Side-chain swaps in a minibinder against a YbaY family lipoprotein

The target was a YbaY family lipoprotein from Halocynthiibacter, possibly a single domain of it. The site was a largely β-strand surface made by target residues 65–72 and 82–84, bordered by the loop at 25–28 and by D85, which leads into a short helical stretch at 86–88. All structures and binding outcomes described here came from computer prediction, and none was measured.

Target sequence: MYRIIAFLVASLAFASASISEELCVAGVCQVEVQFDTGSTEPLPEDAQAYVQLLDVSLMDVAAAPIAGKRIAVSELPMTIDLLFDPAVIDERFTYVATVEIISDRKRIYRNTQSYPVLTKGAQKSVSVMLDAMQ

Starting binder sequence: MSLEEAVRKYAEEDTLESLYEAVEAAREAARKAKEENLPSEKLIFKFQVALNFAINSPGGTEENLKETAEALLKALEELKNS

The binder was an 82-residue helical protein. It began with helix 3 laid across the site, presenting F45, Q48, V49, N52, F53, I55 and N56, while helix 2 supplied Y20, V23 and R27 alongside. Each mutant was made from the working design, meaning the best one so far, and compared with it.

Mutant 1. N56S was predicted to weaken binding greatly. On binder helix 3, N56 had packed against target G68, K69, L82 and L83 and hydrogen-bonded to the L83 backbone. Serine kept that bond but packed only on K69, and the neighbouring binder I55 lost target F84. With the rest of the helix unchanged, the shorter side chain probably left this space underfilled.

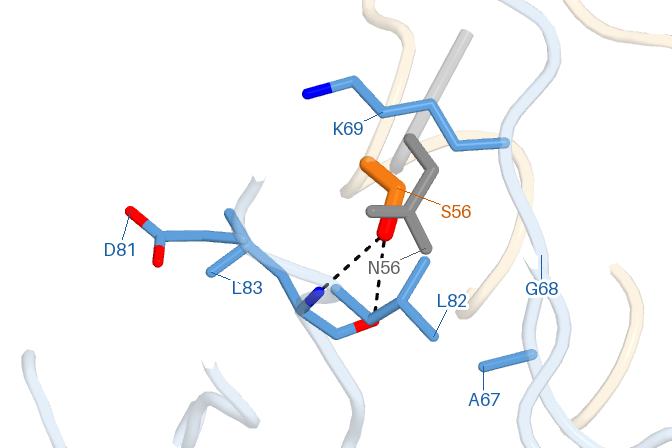
N56S near target G68, K69, L82 and L83, with the old side chain in gray, the new one in orange and target residues in blue. Here and below, any dashes link polar atoms that lie close in one sampled model; some don't hold up in repeat predictions, and the text doesn't count them.

Mutant 2. V49M gave a much poorer predicted binder. The valine, also on helix 3, had rested on target I66, whereas methionine only grazed P65 and I66, and the binder moved on the target. A long, flexible chain was apparently no substitute for a compact, branched one, although both are hydrophobic.

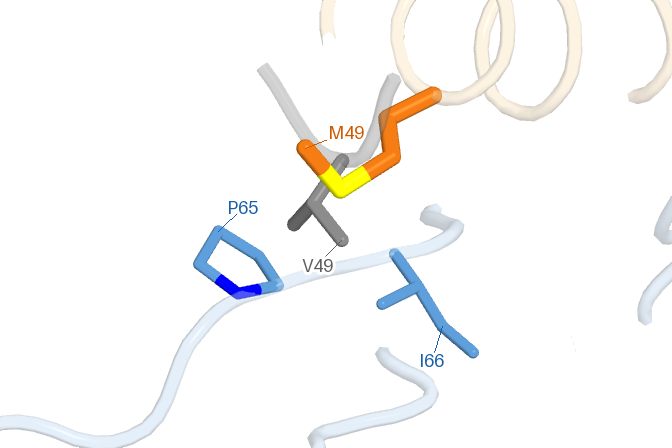
V49M beside target P65 and I66.

Mutant 3. The swap F53I was predicted to be very damaging. The binder's phenylalanine had covered target P65, A67 and G68, and with isoleucine there was no reliable placement of the binder. Alanine and glycine leave a strand exposed, so a broad ring could plausibly lie against it in a way that a β-branched side chain could not.

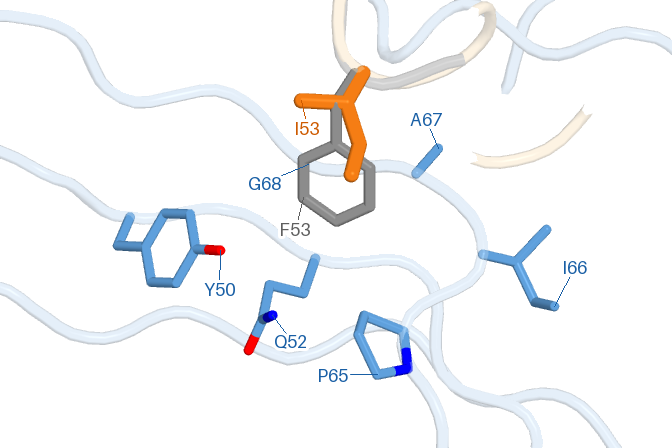
F53I with target P65, I66, A67 and G68.

Mutant 4. Together, R27K, N52A and I55L were predicted to be highly harmful. Binder R27, on helix 2, had made a salt bridge to target D85, bonded to the G27 backbone and packed on A87. On helix 3, N52 had bonded to the backbone of target I66 and D85, and I55 had packed on V28, L83 and F84. The mutant found no convincing pose. Alanine cannot make side-chain hydrogen bonds, and even the conservative swaps altered shape, but their effects could not be separated.

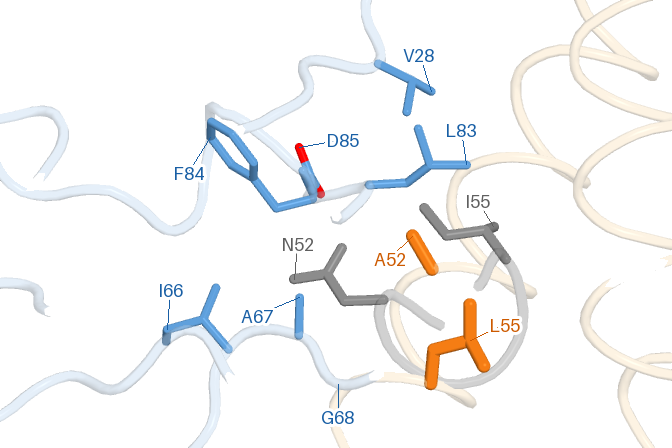
N52A and I55L among target V28, I66, L83, F84 and D85.

Mutant 5. With V49S, predicted binding weakened sharply. The binder could no longer be positioned with confidence, so there were no new contacts to inspect. A small hydroxyl side chain would cover target I66 poorly, which suggested that the valine's nonpolar surface mattered as well as its shape.

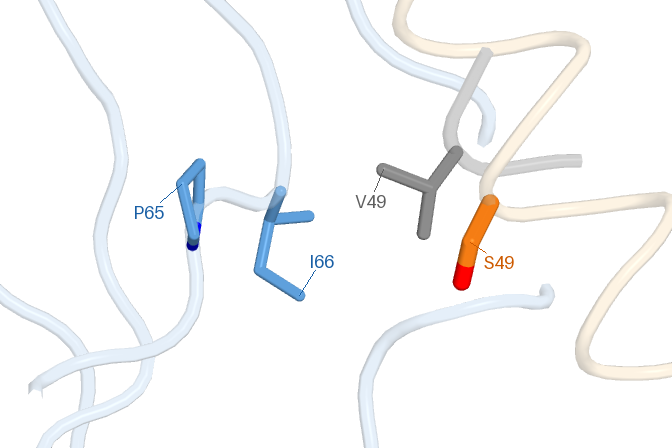
V49S, laid onto the earlier design's pose, beside target P65 and I66.

Mutant 6. Q48D, N52K and N56F, all on helix 3, made a far poorer predicted binder. Binder Q48 had touched target V88, while the asparagines had bonded to the target backbone at I66, D85 and L83. No dependable pose emerged. Long or bulky side chains at 52 and 56 may have held the helix away from the strands, although the new charge at 48 could also have contributed.

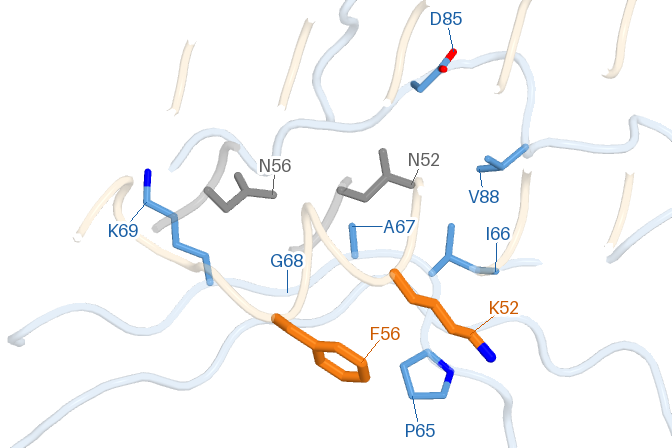
N56F and N52K, laid onto the earlier design's pose, near target I66, G68, K69 and D85.

Mutant 7. The combination F45H, V49I and N52S was predicted to be strongly damaging. Binder H45 still packed on target V88 and I49 on I66, as their predecessors had. S52 retained the asparagine's contact with target A67 and its bond to the D85 backbone, but lost the I66 bond and the packing on F84. Binder F53 gained I66, while I55 lost F84. A looser hold on the strands may have been the cause, though no single swap could be blamed.

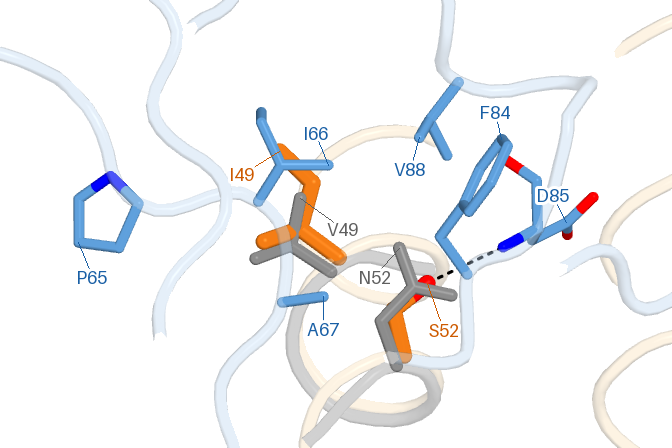
N52S and V49I with target I66, A67, F84 and D85.

Mutant 8. N52S, N56S and L76A were together predicted to strengthen binding, and this became the working design. The binder settled into a different pose. S52 bonded to the backbone of target I66 and D85, as the asparagine had, and now packed on V88. S56 packed less widely than N56 but bonded to the G68 backbone as well as that of L83. Position 76, on helix 4, had no persistent target contact before or after. Binder F53 gained target I66, I55 gained D85, and the backbone of loop residue P58 bonded to K69. Meanwhile, binder V23, R27 and Q48 gave up packing on target D85, A87 and V88, respectively.

Each serine had already appeared in a much poorer predicted binder, so context mattered. Shortening both side chains, one helical turn apart, may have let the helix reseat in a way that shortening one did not. An indirect contribution from L76A could not be excluded.

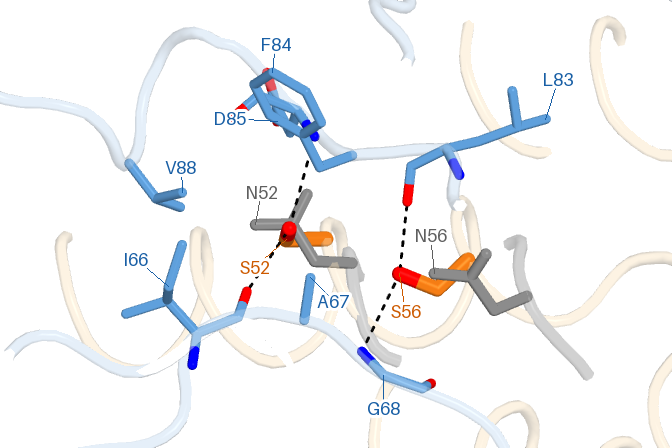
N52S and N56S with target I66, G68, L83, D85 and V88.

Mutant 9. L16Y, Q48L and P58D were predicted to do great harm to binding. Binder L16, on helix 2, and P58 had both packed on target Y2, and the P58 backbone had bonded to K69, whereas Q48 had only brushed target D85, A87 and V88. The mutant's position was unresolved. Aspartate would put a charge where proline had offered a nonpolar ring, but the other swaps remained possible causes.

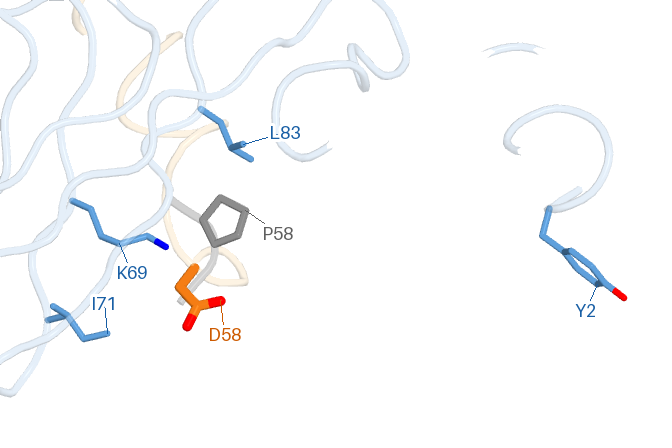
P58D near target Y2, K69, I71 and L83.

Mutant 10. Making R27Q, S56P and E67Y produced a much poorer predicted binder. No trustworthy pose was obtained. Glutamine could not preserve the salt bridge from binder R27 to target D85, nor tyrosine the one from binder E67, on helix 4, to target R70. Proline removed the hydroxyl at 56 and could also have distorted the end of helix 3. Any of these might have been enough.

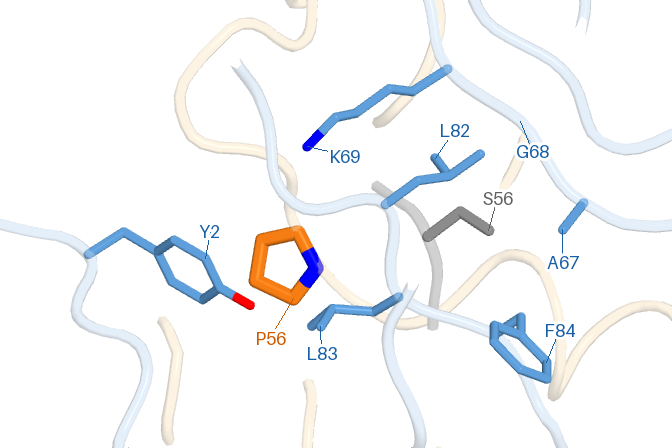
S56P, laid onto the earlier design's pose, near target G68, K69, L82 and L83.

Mutant 11. For F45Y, S56W and E63A, the prediction was a severe weakening of binding. Binder F45 had packed on target V88, S56 had sat against G68, and E63, on helix 4, had paired with target R70. The mutant had no well-defined placement. Tryptophan seemed much too large for a position so near the target backbone, though it was not tested alone.

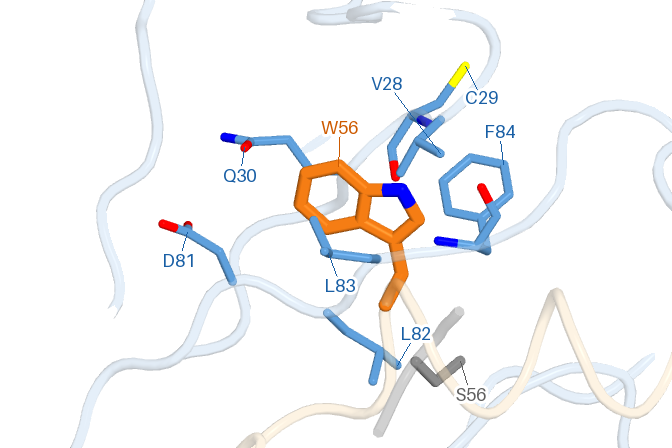
S56W, laid onto the earlier design's pose, with target V28, L82, L83 and F84.

Mutant 12. D14E was predicted to be very harmful. Neither side chain at this binder loop position made lasting contact with the target, yet the pose changed. Binder S52 lost its bond to target I66 and exchanged packing on V88 for F84, and I55 lost D85. The contacts did not explain how one extra methylene caused this.

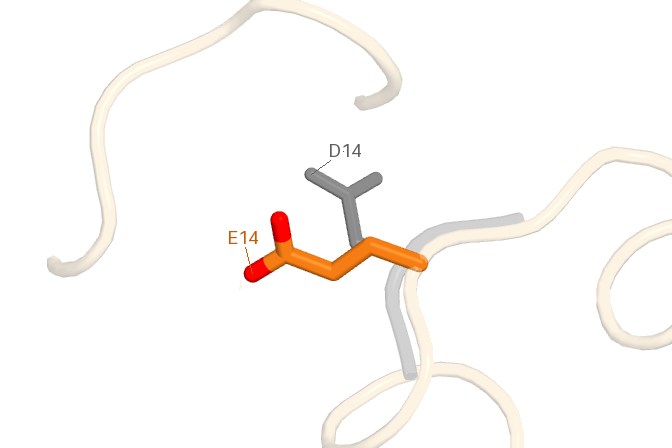
D14E, with no target residue close enough to be drawn.

Mutant 13. The single swap S52M was predicted to damage binding heavily. Serine had linked the target backbone at I66 and D85, and with methionine the binder had no credible pose. Both side chains that had appeared in a working design here, asparagine and serine, were short and polar. Methionine probably crowded the space while leaving those backbone groups without a partner.

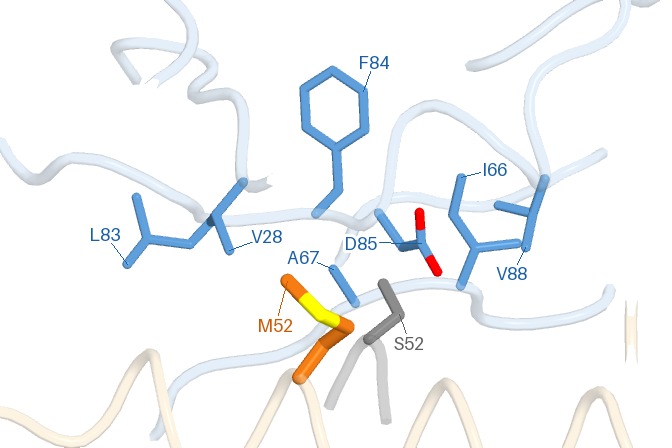
S52M among target I66, A67, F84, D85 and V88.

Mutant 14. P58Y was predicted to be advantageous and was carried forward into the working design. In the loop after helix 3, tyrosine kept the backbone bond to target K69 and packed on L83, where proline had packed on Y2. Binder S56 gained packing on target A67 and L82, and its bond to L83 now ran from backbone to backbone. Binder E63 lost its salt bridge to target R70, and N64 its packing on K69. The ring on L83 and the snugger fit at 56 apparently outweighed those losses.

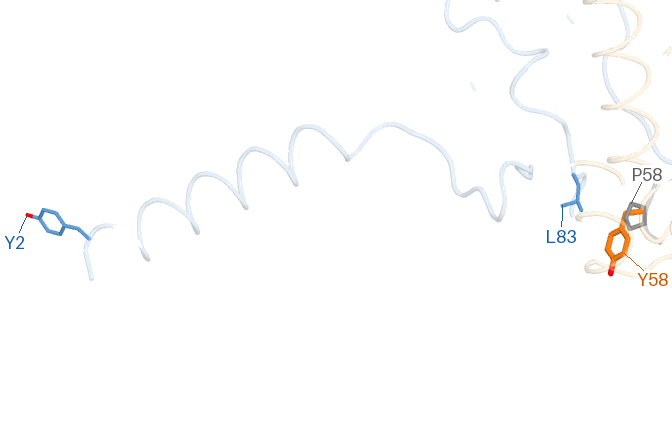
P58Y with target Y2 and L83.

Mutant 15. S52Q, I55Y and S56D added up to a far poorer predicted binder. The serines had bonded to the target backbone, with binder I55 packed on target V28, L83, F84 and D85. No secure pose survived. All the replacements were larger, and aspartate would bring a negative charge near backbone carbonyls, so crowding and repulsion were both plausible.

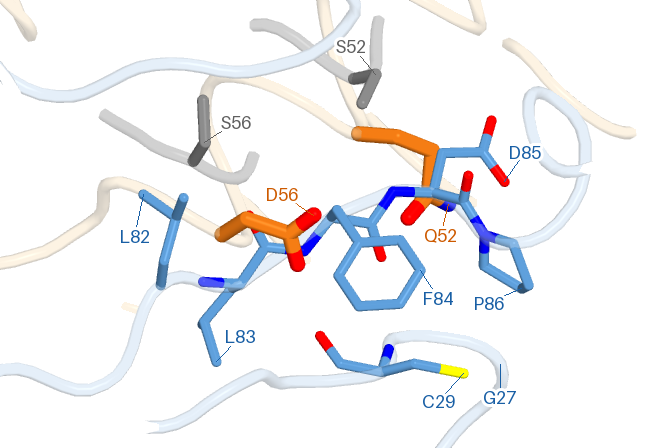
S56D and S52Q, laid onto the earlier design's pose, near target L82, L83, F84 and D85.

Mutant 16. L19I, R27K and Y58F were predicted to weaken binding, clearly but not drastically. Binder position 19, on helix 2, remained marginal, skimming target L83 before and both V28 and L83 afterwards. F58 kept the tyrosine's contacts, although binder S56 lost its backbone bond to target L83. K27 merely grazed target G27, without arginine's hydrogen bond or its salt bridge to D85. That loss was the likeliest cause, since lysine keeps the charge but lacks arginine's reach and broad hydrogen-bonding group, but it was not isolated.

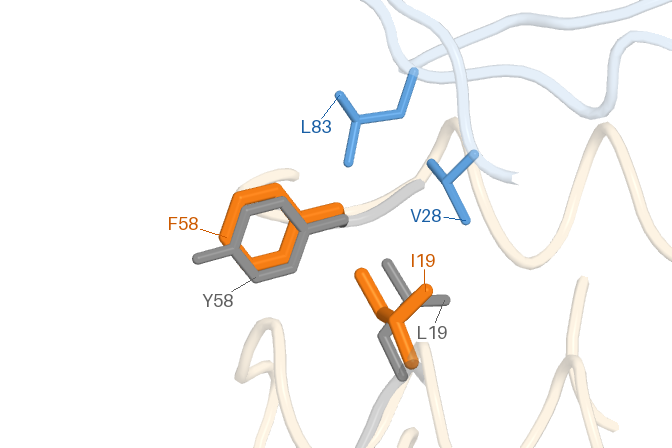
Y58F and L19I beside target V28 and L83.

The best design overall was mutant 14, which carried N52S, N56S, P58Y and L76A. It was a far better predicted binder than the starting design, and its interface was modelled with confidence.

Final binder sequence: MSLEEAVRKYAEEDTLESLYEAVEAAREAARKAKEENLPSEKLIFKFQVALSFAISSYGGTEENLKETAEALLKAAEELKNS

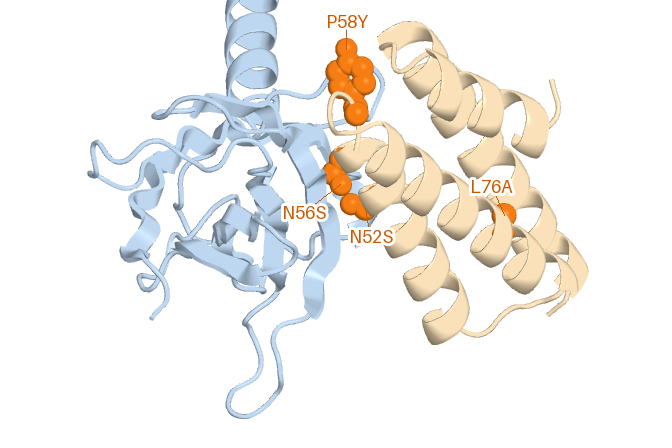
The whole final complex, with the target in pale blue, the binder in pale orange and the side chains that differ from the start as orange spheres.

What the predictions favored on this target was a helix lying close to the strands and bonding to their backbone. Small polar side chains at binder 52 and 56 did this best, with serines introduced together, alongside L76A, to reach target I66, D85 and G68. Around them, the favored design had a compact hydrophobic V49 on target I66, an aromatic F53 over P65 to G68, I55 on V28, L83 and F84, and F45 on V88. At the edges, binder R27 paired with target D85, Y20 covered A26 and V28, and Y58 laid its ring on L83, while T61 and N64 bonded to the R70 backbone. The predictions argued against methionine or serine at 49, losing the ring at 53 and changing N56 to serine alone. With less certainty, since most of the evidence came from combined swaps, they also disfavored bulk or charge at 52 and 56 and replacing R27. Even binder D14, away from the interface, was best left as it was.